Designing a minibinder against a gamma-glutamylcyclotransferase, one mutation at a time

The target is gamma-glutamylcyclotransferase from Dothideomycetes, possibly a single domain of it: MALTQAPFSTPTIYFGYGSNLWLHQMSLRCPTSTYLGVARLSHYTWLINDRGYANVVKNAPDSESYSDQVYGLVYSLLLEDEKRLDRNEGVPDAYTRELVTCELWPSDTHSKVNTSSPPAETRSMLVYIDQNRTTPDQPKDEYVYRMNQGIRDAVERGVPEEYVRDVMRKFIPQKDE
The starting binder, a minibinder of 63 residues: QEEFDLDEFVASAEEFVENAEMDEEGEKEAQEFIKRLFENRDKVPSEKFEELLLQLAAFVPDP

This is the structural model for those sequences.
């Protein structure tokens, strides 16, 4: 009798750039996720779209945009948490699953990375992208709160303050409370 | 703590439920939760703000 061994689960590497920068929110959505570090997604523009939530839009080679880079936090997901996240992100109607190459500064201790140094590696990561709603608009009021929590967590881990000031603050006003 | 426009947040969650592919049980649970929040929105204590916000955010896609 031969036994067939079940395939091992391979964690998915997920790049979060919106409210999942808020570690508390991420821990509730994906309780078995593990923080891996800070990443940079090049040739995309971060914006709030006409749903009032975050998106990233791929830049054409000669486009004019206020940015060409998106910074975010990286998590490993086990299968059940990946399924939860797909549902939470409204796949496929609100966002779609995309595999995109990102540059990674790893951190296993939540210590602040130094993005002024070259990234340690590149990796294909799961990124949720809305391919249909790419026009900039104002954030929902509740999203401003969640984004500000996420921005605080992201800056503490090394997402550049210049990125927050020059890109995210075009849309997300800082709240001092 | 800040207070936010709960009515706008609830409306966004209702729109998500209407447009999302949920199973029948999940849709029922989401709509019942939204209804209870709406009926009691004036009674939300400030110390529960983040908990309520995160429960509502489960109905709103955002990465």
């Amino acid at each position: 009798m031969a036994l067939t061994q079940a395939p091992f689960s391979t964690p998915t590497i997920y790049f979060g750039y919106g409210s999942n920068l808020w570690l508390h929110q991420m821990s509730l959505r994906c309780p078995t996720s593990t923080y891996l570090g800070v990443a940079r997604l090049s040739h995309y523009t971060w914006l709030i779209n006409d749903r009032g939530y975050a998106n990233v839009v791929k830049n054409a080679p000669d486009s004019e945009s206020y940015s060409d880079q998106v910074y975010g936090l990286v998590y490993s997901l086990l299968l059940e948490d990946e399924k939860r996240l797909d549902r939470n992100e409204g796949v496929p109607d609100a966002y779609t699953r995309e595999l995109v190459t990102c540059e990674l500064w790893p951190s296993d201790t939540h210590s602040k990375v130094n993005t002024s140094s070259p990234p340690a590696e590149t990796r294909s990561m799961l990124v949720y992208i809305d391919q249909n709603r790419t026009t900039p608009d104002q954030p929902k009021d509740e999203y401003v709160y969640r984004m500000n929590q996420g921005i605080r967590d992201a800056v503490e881990r090394g997402v550049p303050e210049e990125y927050v000031r020059d890109v995210m603050r075009k849309f997300i006003p800082q709240k001092d409370e | 703590q800040e207070e936010f426009d709960l009515d706008e947040f609830v409306a966004s969650a209702e729109e998500f439920v209407e447009n999302a592919e949920m199973d029948e049980e999940g849709e029922k649970e989401a709509q019942e939760f939204i209804k209870r929040l709406f009926e009691n929105r004036d009674k939300v204590p400030s110390e529960k703000f983040e908990e309520l916000l995160l429960q509502l955010a489960a109905f709103v896609p955002d990465p």
Every structure and every effect on binding described here is computed, not measured at the bench, so whether any of these designs really binds is unknown.

Take the starting binder as the reference, and make one candidate from it. Is the interaction with the target likely to be reinforced by p.Phe16Ser? Yes, it is predicted to be reinforced, and by a large margin, so this candidate becomes the reference. Position 16 is in the binder's first helix. Phe16 packs against the target's Gly90, while Ser16 has no lasting contact with the target. The gains are elsewhere: the binder's Met22 now packs on the target's Arg87 and Asn88, and its Glu27 forms a salt bridge with the target's Arg51. In exchange, the binder's Phe4 and Phe9 let go of the target's Glu142. One plausible reading is that a small polar residue suits this spot better than a large greasy one that has little to pack against.

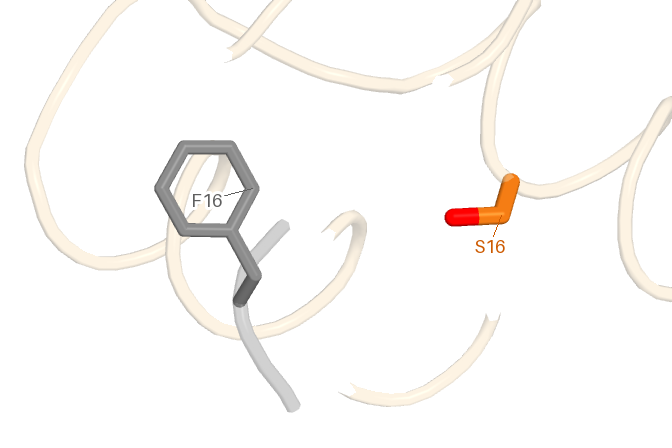
Close-up of p.Phe16Ser, old side chain gray, new one orange and target blue, with the old binder laid onto the new pose; no target residue is close enough to be drawn. These views use one predicted model apiece and draw its polar contacts as dashes; a bond that most other predictions lack is treated as absent in the text.

How would you summarise the binding consequence of the p.Val10Ile variant for the target? Strongly reduced binding is predicted, and the reference stays as it is, with Ser16. Position 10 is also in the first helix, and neither Val10 nor Ile10 has a lasting contact with the target. The differences lie further off. The binder's Met22 loses the target's Arg87 and Asn88, and its Glu27 loses the salt bridge with Arg51. Meanwhile Ser16 gains a hydrogen bond to the target's Tyr53, and Glu21 packs on Ala94 and pairs with Arg133. The lost contacts may matter more than the new ones, but nothing at position 10 itself explains why they change.

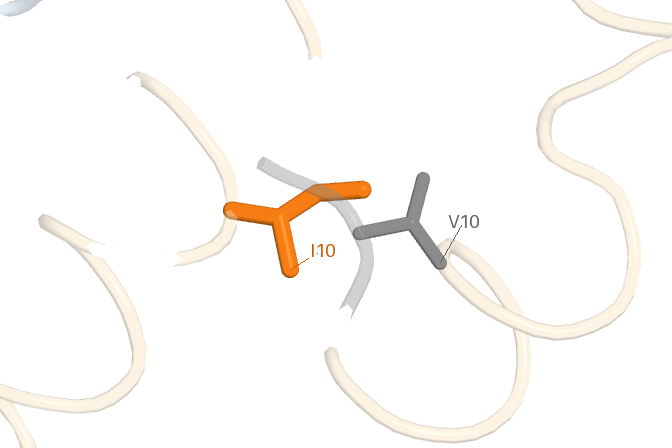
Close-up of p.Val10Ile, with the old binder laid onto the new pose; no target residue is close enough to be drawn.

Would the p.Leu54Phe variant bind the target better or worse than the reference? Far worse, according to the prediction, so Leu54 stays. This residue is in the binder's third helix, where it packs on the target's Trp22, His24, Gln25 and Leu28. Phe54 packs on the same four residues, so the list of contacts does not explain the drop. Phenylalanine is larger than leucine, and it may simply fit this pocket of neighbors less comfortably.

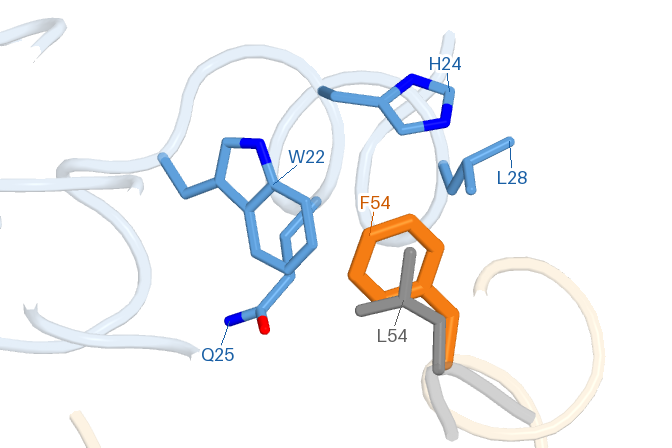
Close-up of p.Leu54Phe, with the target's Trp22, His24, Gln25 and Leu28 drawn.

Could p.Leu53Glu cost the binder some of its grip on the target? Yes, the grip is predicted to loosen a great deal, and the reference does not change. Leu53 is next door in the third helix and packs on the target's Tyr145 and Arg146. For Glu53 the model gives no placement that can be trusted, so its contacts cannot be compared with the old ones. The likely problem is that a charged side chain replaces a nonpolar one that was packing well. The target's positively charged Arg146 is nearby, yet that does not appear to rescue the negative charge.

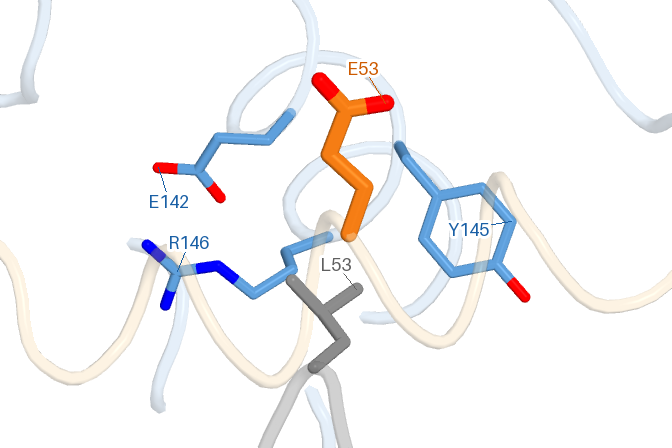
Close-up of p.Leu53Glu, with the variant laid onto the earlier design's pose and the target's Glu142, Tyr145 and Arg146 drawn.

What's p.Pro61Leu likely to do to binding? Likely nothing: it is predicted to come out about level with the reference, which is kept. Position 61 is in the loop near the binder's C-terminal end. Pro61 packs on the target's Arg51, Glu89, Gly90, Ala94 and Tyr95, and its backbone makes a hydrogen bond to Arg51. Leu61 keeps that hydrogen bond but packs only on Gly90. Next to it, the backbone of Asp62 exchanges a hydrogen bond to the target's Glu89 for one with Asn88. The binder's Pro63 pairs through its backbone with Ser19 instead of Gly18, and also packs on Ala54. These small gains may offset the lost packing.

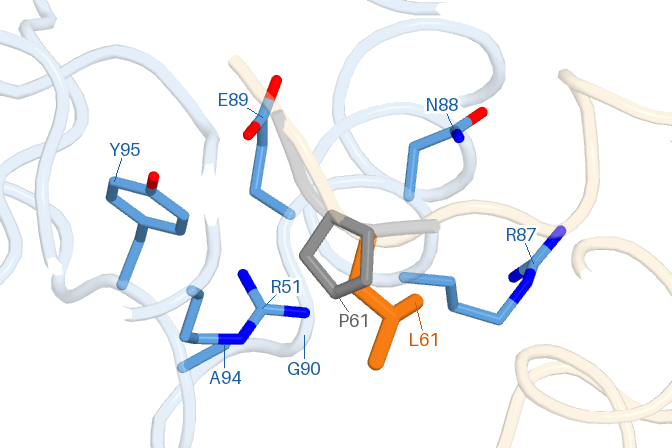
Close-up of p.Pro61Leu, with the target's Arg51, Arg87, Asn88, Glu89, Gly90, Ala94 and Tyr95 drawn.

After the p.Leu53Lys mutation, is the binding to the target going down? Yes, it is predicted to go down, and by a lot, so the reference keeps Leu53. This is the same helix position as in the glutamate candidate, now with the opposite charge. Leu53 packs on the target's Tyr145 and Arg146, and again the model offers no dependable placement for the replacement. Since both charges are predicted to do badly here, the likely trouble is having a charge at all, where the leucine is nonpolar.

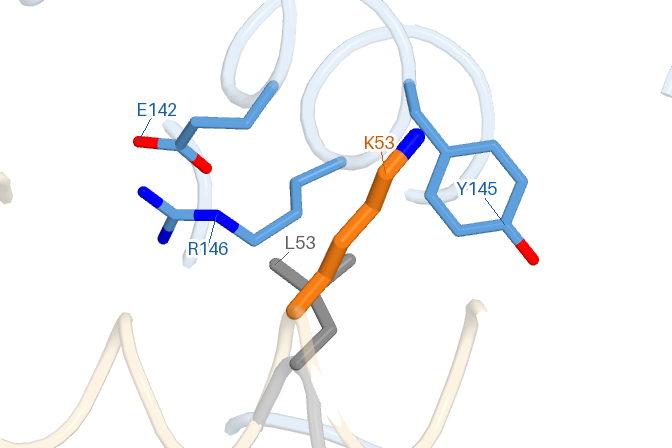
Close-up of p.Leu53Lys, with the target's Glu142, Tyr145 and Arg146 drawn.

Is the interaction with the target likely to be reinforced by p.Asp62Pro? No, it is predicted to be badly undermined, and the reference stands. Asp62, in the C-terminal loop, is busy. Its side chain hydrogen-bonds to the target's Ser19 and forms salt bridges with Arg29 and Arg146. Its backbone hydrogen-bonds to Arg29 and Glu89, and it packs on Tyr53 and Tyr143. Pro62 makes only faint contact with this region. Elsewhere, the binder's Met22 loses the target's Arg87, Arg41 loses Tyr145 and Leu53 loses Arg146, while the backbone of Pro63 gains a hydrogen bond to Ser19. A likely reason is that proline has no polar side-chain group to offer to these polar neighbors.

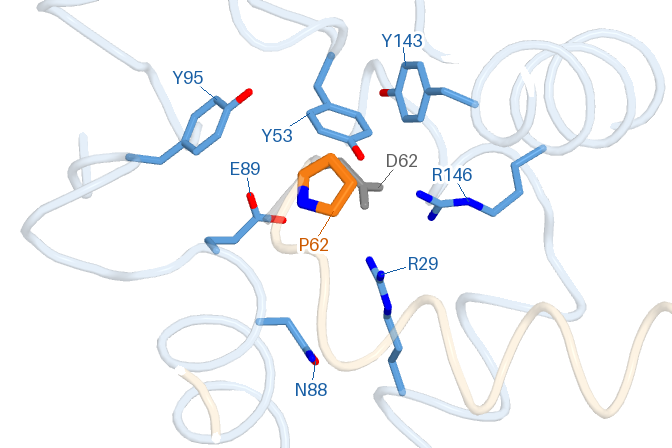
Close-up of p.Asp62Pro, with the target's Arg29, Tyr53, Asn88, Glu89, Tyr95, Tyr143 and Arg146 drawn.

How would you summarise the binding consequence of the p.Asp62Arg variant for the target? Strongly reduced binding is predicted, and Asp62 remains in the reference. The aspartate's salt bridges with the target's Arg29 and Arg146 are replaced by a positive charge close to those same two arginines. Arg62 does pack on the target's Tyr53, Tyr143 and Arg146, but the hydrogen bonds of Asp62 are gone. The binder also loses Met22's packing on Asn88, Ala57's backbone hydrogen bond to Arg29 and Pro61's packing on Tyr95. Repulsion between like charges is the probable cause.

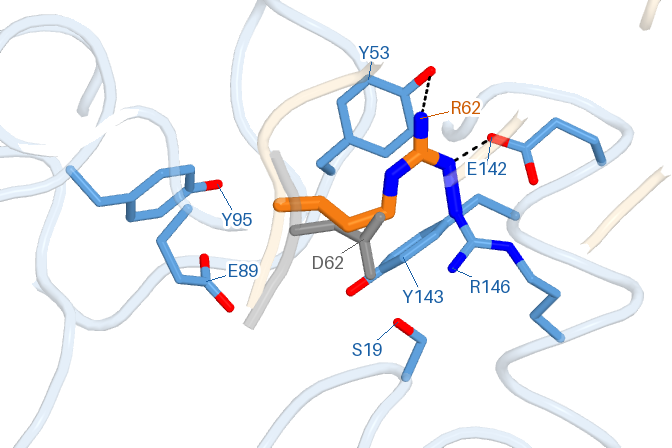
Close-up of p.Asp62Arg, with the target's Ser19, Tyr53, Glu89, Tyr95, Glu142, Tyr143 and Arg146 drawn.

Would the p.Phe38Leu variant bind the target better or worse than the reference? Far worse is the prediction, so Phe38 is kept. It is in the binder's second helix and packs on the target's Glu142 and Tyr145. Leu38 has no lasting contact with the target. Three other binder contacts go too: Met22 with Asn88, the hydrogen bond from Gln31 to Tyr53, and Arg41 with Tyr145. Leucine is smaller and not aromatic, which probably makes it a poorer partner for the target's tyrosine.

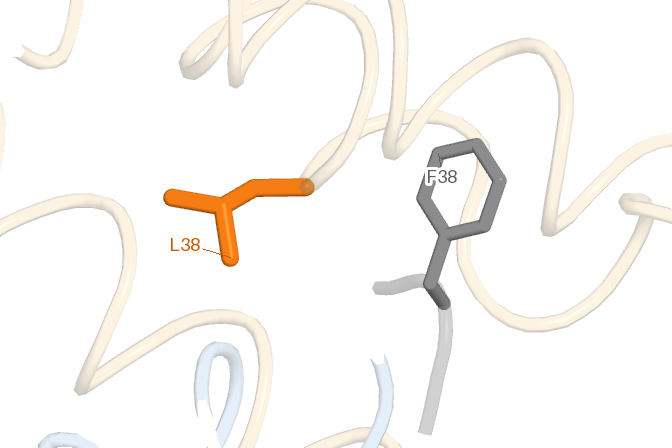
Close-up of p.Phe38Leu, with the old binder laid onto the new pose; no target residue is close enough to be drawn.

Could p.Arg41Asp cost the binder some of its grip on the target? Yes, the grip is predicted to loosen greatly, and the reference is unchanged. Arg41 is near the end of the second helix and packs on the target's Tyr145, whereas Asp41 has no lasting contact. The binder also loses Met22's packing on Arg87 and Asn88 and Glu27's salt bridge with Arg51. It gains a salt bridge from Glu15 to the target's Lys140 and a hydrogen bond from Ser16 to Tyr53. Aspartate is much shorter than arginine, which may be why it no longer reaches the tyrosine.

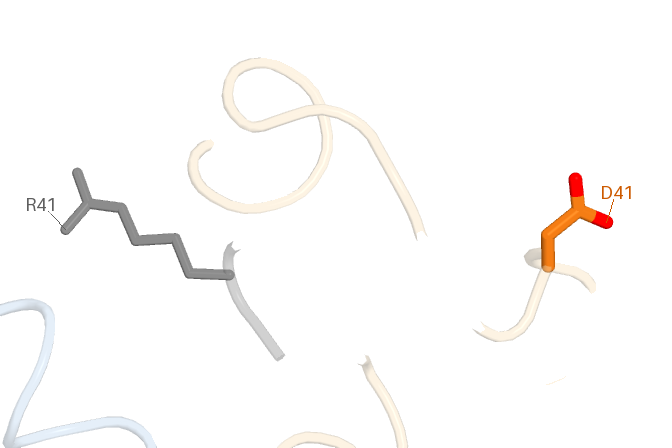
Close-up of p.Arg41Asp, with the old binder laid onto the new pose; no target residue is close enough to be drawn.

What's p.Leu53His likely to do to binding? Likely diminish it: the candidate is predicted to be plainly worse than the reference, and Leu53 stays. His53 still packs on the target's Tyr145 and Arg146, and it adds Glu142. Away from this position, the binder's Met22 loses Arg87 and Asn88 and Glu27 loses Arg51, while Glu15 gains a salt bridge with Lys140 and Ser16 a hydrogen bond to Tyr53. Histidine is more polar than leucine, which may make it a weaker packing partner even with more neighbors in touch.

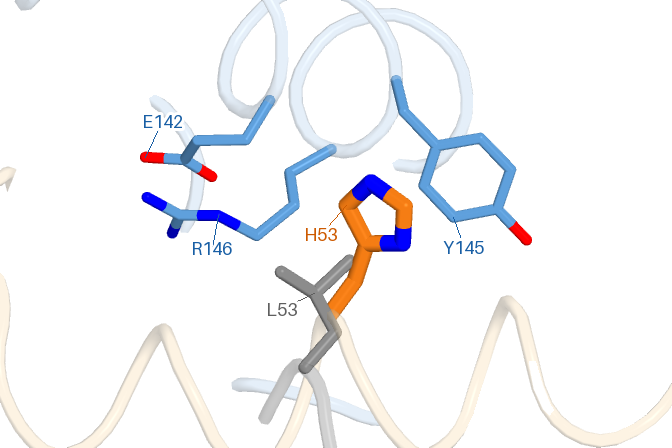
Close-up of p.Leu53His, with the target's Glu142, Tyr145 and Arg146 drawn.

After the p.Phe49Trp mutation, is the binding to the target going down? Yes, it is predicted to fall a long way, and the reference keeps Phe49. This residue is in the third helix and packs on the target's Tyr145. The model cannot place Trp49 reliably, so there are no new contacts to compare. Tryptophan is also aromatic but bulkier, and the extra size may be hard to accommodate.

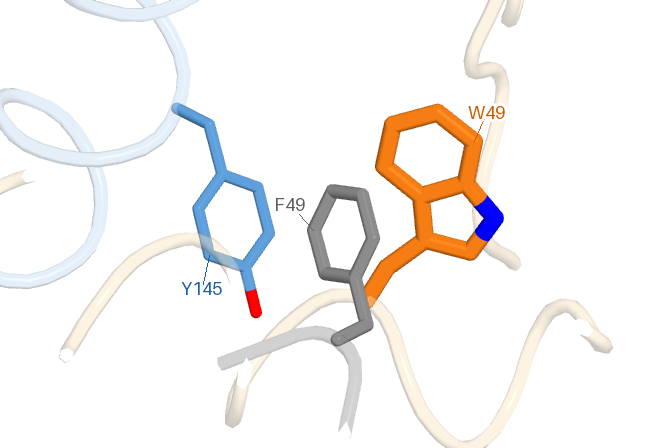
Close-up of p.Phe49Trp, with the target's Tyr145 drawn.

Is the interaction with the target likely to be reinforced by p.Asp62Ser? Yes, it is predicted to be plainly reinforced, and this candidate becomes the reference. Ser62 gives up the salt bridges of Asp62 with the target's Arg29 and Arg146, but keeps a hydrogen bond to Arg146. Its backbone hydrogen-bonds to Ser19 and Glu89, and it still packs on Tyr53 and Tyr143. The backbone of the neighboring Pro63 now pairs with Ser19 rather than Gly18, and adds a hydrogen bond to Tyr143. A small, neutral, polar residue seems able to satisfy this polar corner without a charge.

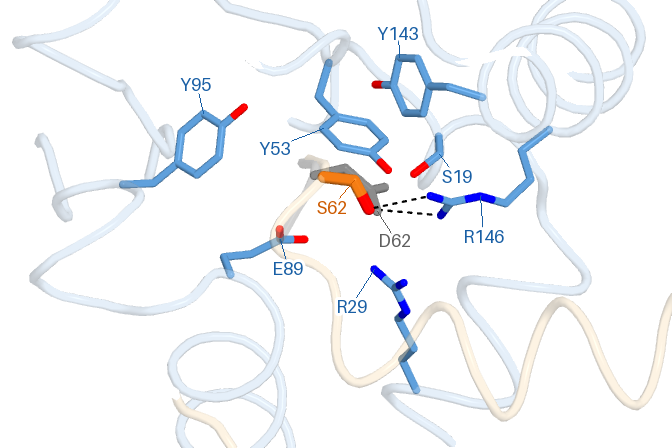
Close-up of p.Asp62Ser, with the target's Ser19, Arg29, Tyr53, Glu89, Tyr95, Tyr143 and Arg146 drawn.

How would you summarise the binding consequence of the p.Ala57Phe variant for the target? Strongly reduced binding is predicted, so the reference, now with Ser16 and Ser62, keeps Ala57. This alanine is near the end of the third helix, where it packs on the target's Arg146 and its backbone hydrogen-bonds to Arg29. Phe57 packs on Glu142 and Arg146, but that backbone hydrogen bond is lost. So are Ala58's backbone hydrogen bond to Asn88, Met22's packing on Asn88 and Pro63's packing on Tyr128, though Pro63's backbone gains a hydrogen bond to Ser19. Phenylalanine is far bulkier than alanine and may push the helix end away from its partners.

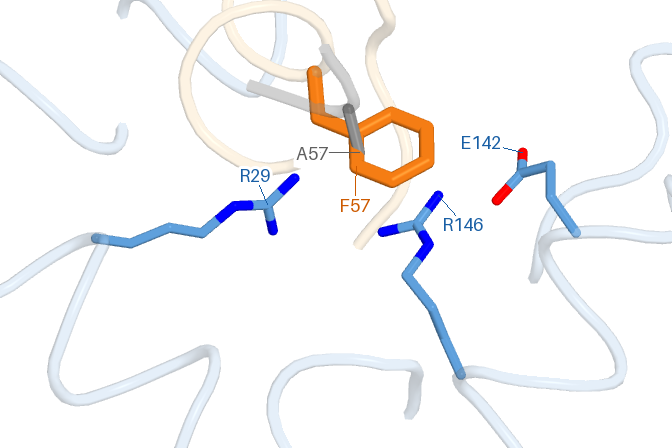
Close-up of p.Ala57Phe, with the target's Arg29, Glu142 and Arg146 drawn.

Would the p.Met22Leu variant bind the target better or worse than the reference? Plainly worse, by prediction, so Met22 stays. It is in the loop after the first helix and packs on the target's Arg87 and Asn88. Leu22 keeps only Arg87. The backbone hydrogen bonds from the binder's Ala57 to Arg29 and from Ala58 to Asn88 are lost as well, as is Pro63's packing on Tyr128, while Pro61 gains packing on Arg51. Leucine's side chain is shorter than methionine's, which may explain the missing contact with Asn88.

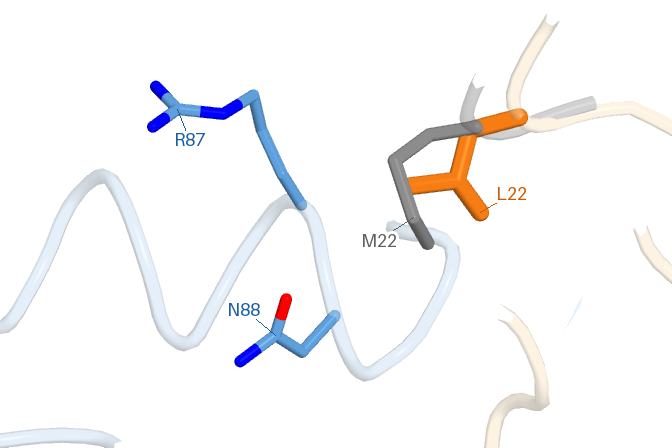
Close-up of p.Met22Leu, with the target's Arg87 and Asn88 drawn.

Could p.Leu53Phe cost the binder some of its grip on the target? Yes, the grip is predicted to loosen plainly, and the reference holds. Phe53 packs on the target's Tyr145 and Arg146, as Leu53 does, and adds Glu142. Against that, the binder's Met22 loses Arg87, Glu50 loses its packing on Tyr145, and Ala57 loses its backbone hydrogen bond to Arg29. Phenylalanine is nonpolar like leucine, so its larger size is the likelier problem.

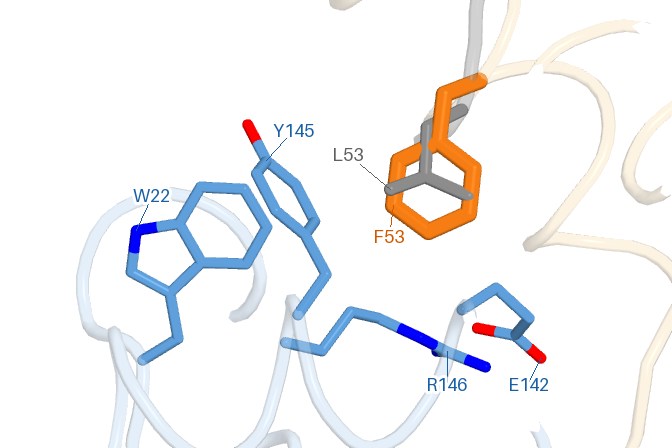
Close-up of p.Leu53Phe, with the target's Trp22, Glu142, Tyr145 and Arg146 drawn.

The best design overall is the one carrying p.Phe16Ser + p.Asp62Ser, predicted to bind far better than the starting binder: QEEFDLDEFVASAEESVENAEMDEEGEKEAQEFIKRLFENRDKVPSEKFEELLLQLAAFVPSP

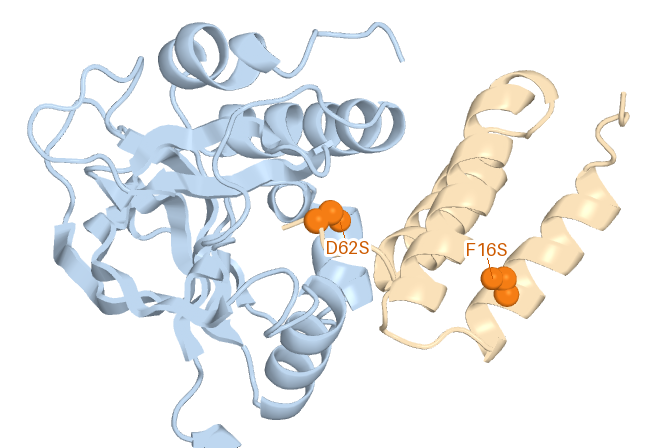
The whole final complex, target pale blue and binder pale orange, with the side chains that differ from the start as orange spheres.

What does this target want from a binder? The predictions favor a nonpolar and aromatic face on the second and third helices, built around the target's Tyr145. Phe38 and Phe49 serve it best as phenylalanines, since a smaller leucine at 38 and a larger tryptophan at 49 both do far worse. Position 53 wants leucine: either charge is predicted to be very harmful, and histidine and phenylalanine are harmful too, even though they touch more of the target. Leu54 is also best left alone, though its contacts do not show why. Arg41 should keep its long side chain, and Ala57 should stay small.

In the C-terminal loop, position 62 favors a small polar residue. Serine is predicted to beat aspartate, while proline and arginine do far worse, so avoid a positive charge near the target's Arg29 and Arg146. Position 61 appears tolerant, at least of leucine. Met22 is preferred to leucine beside the target's Arg87 and Asn88. In the first helix, serine is favored over phenylalanine at 16, and valine over isoleucine at 10, although neither Ser16 nor Val10 has a lasting contact with the target. The broader lesson is that a longer list of contacts does not guarantee a better prediction: fit and the right kind of side chain seem to count as well.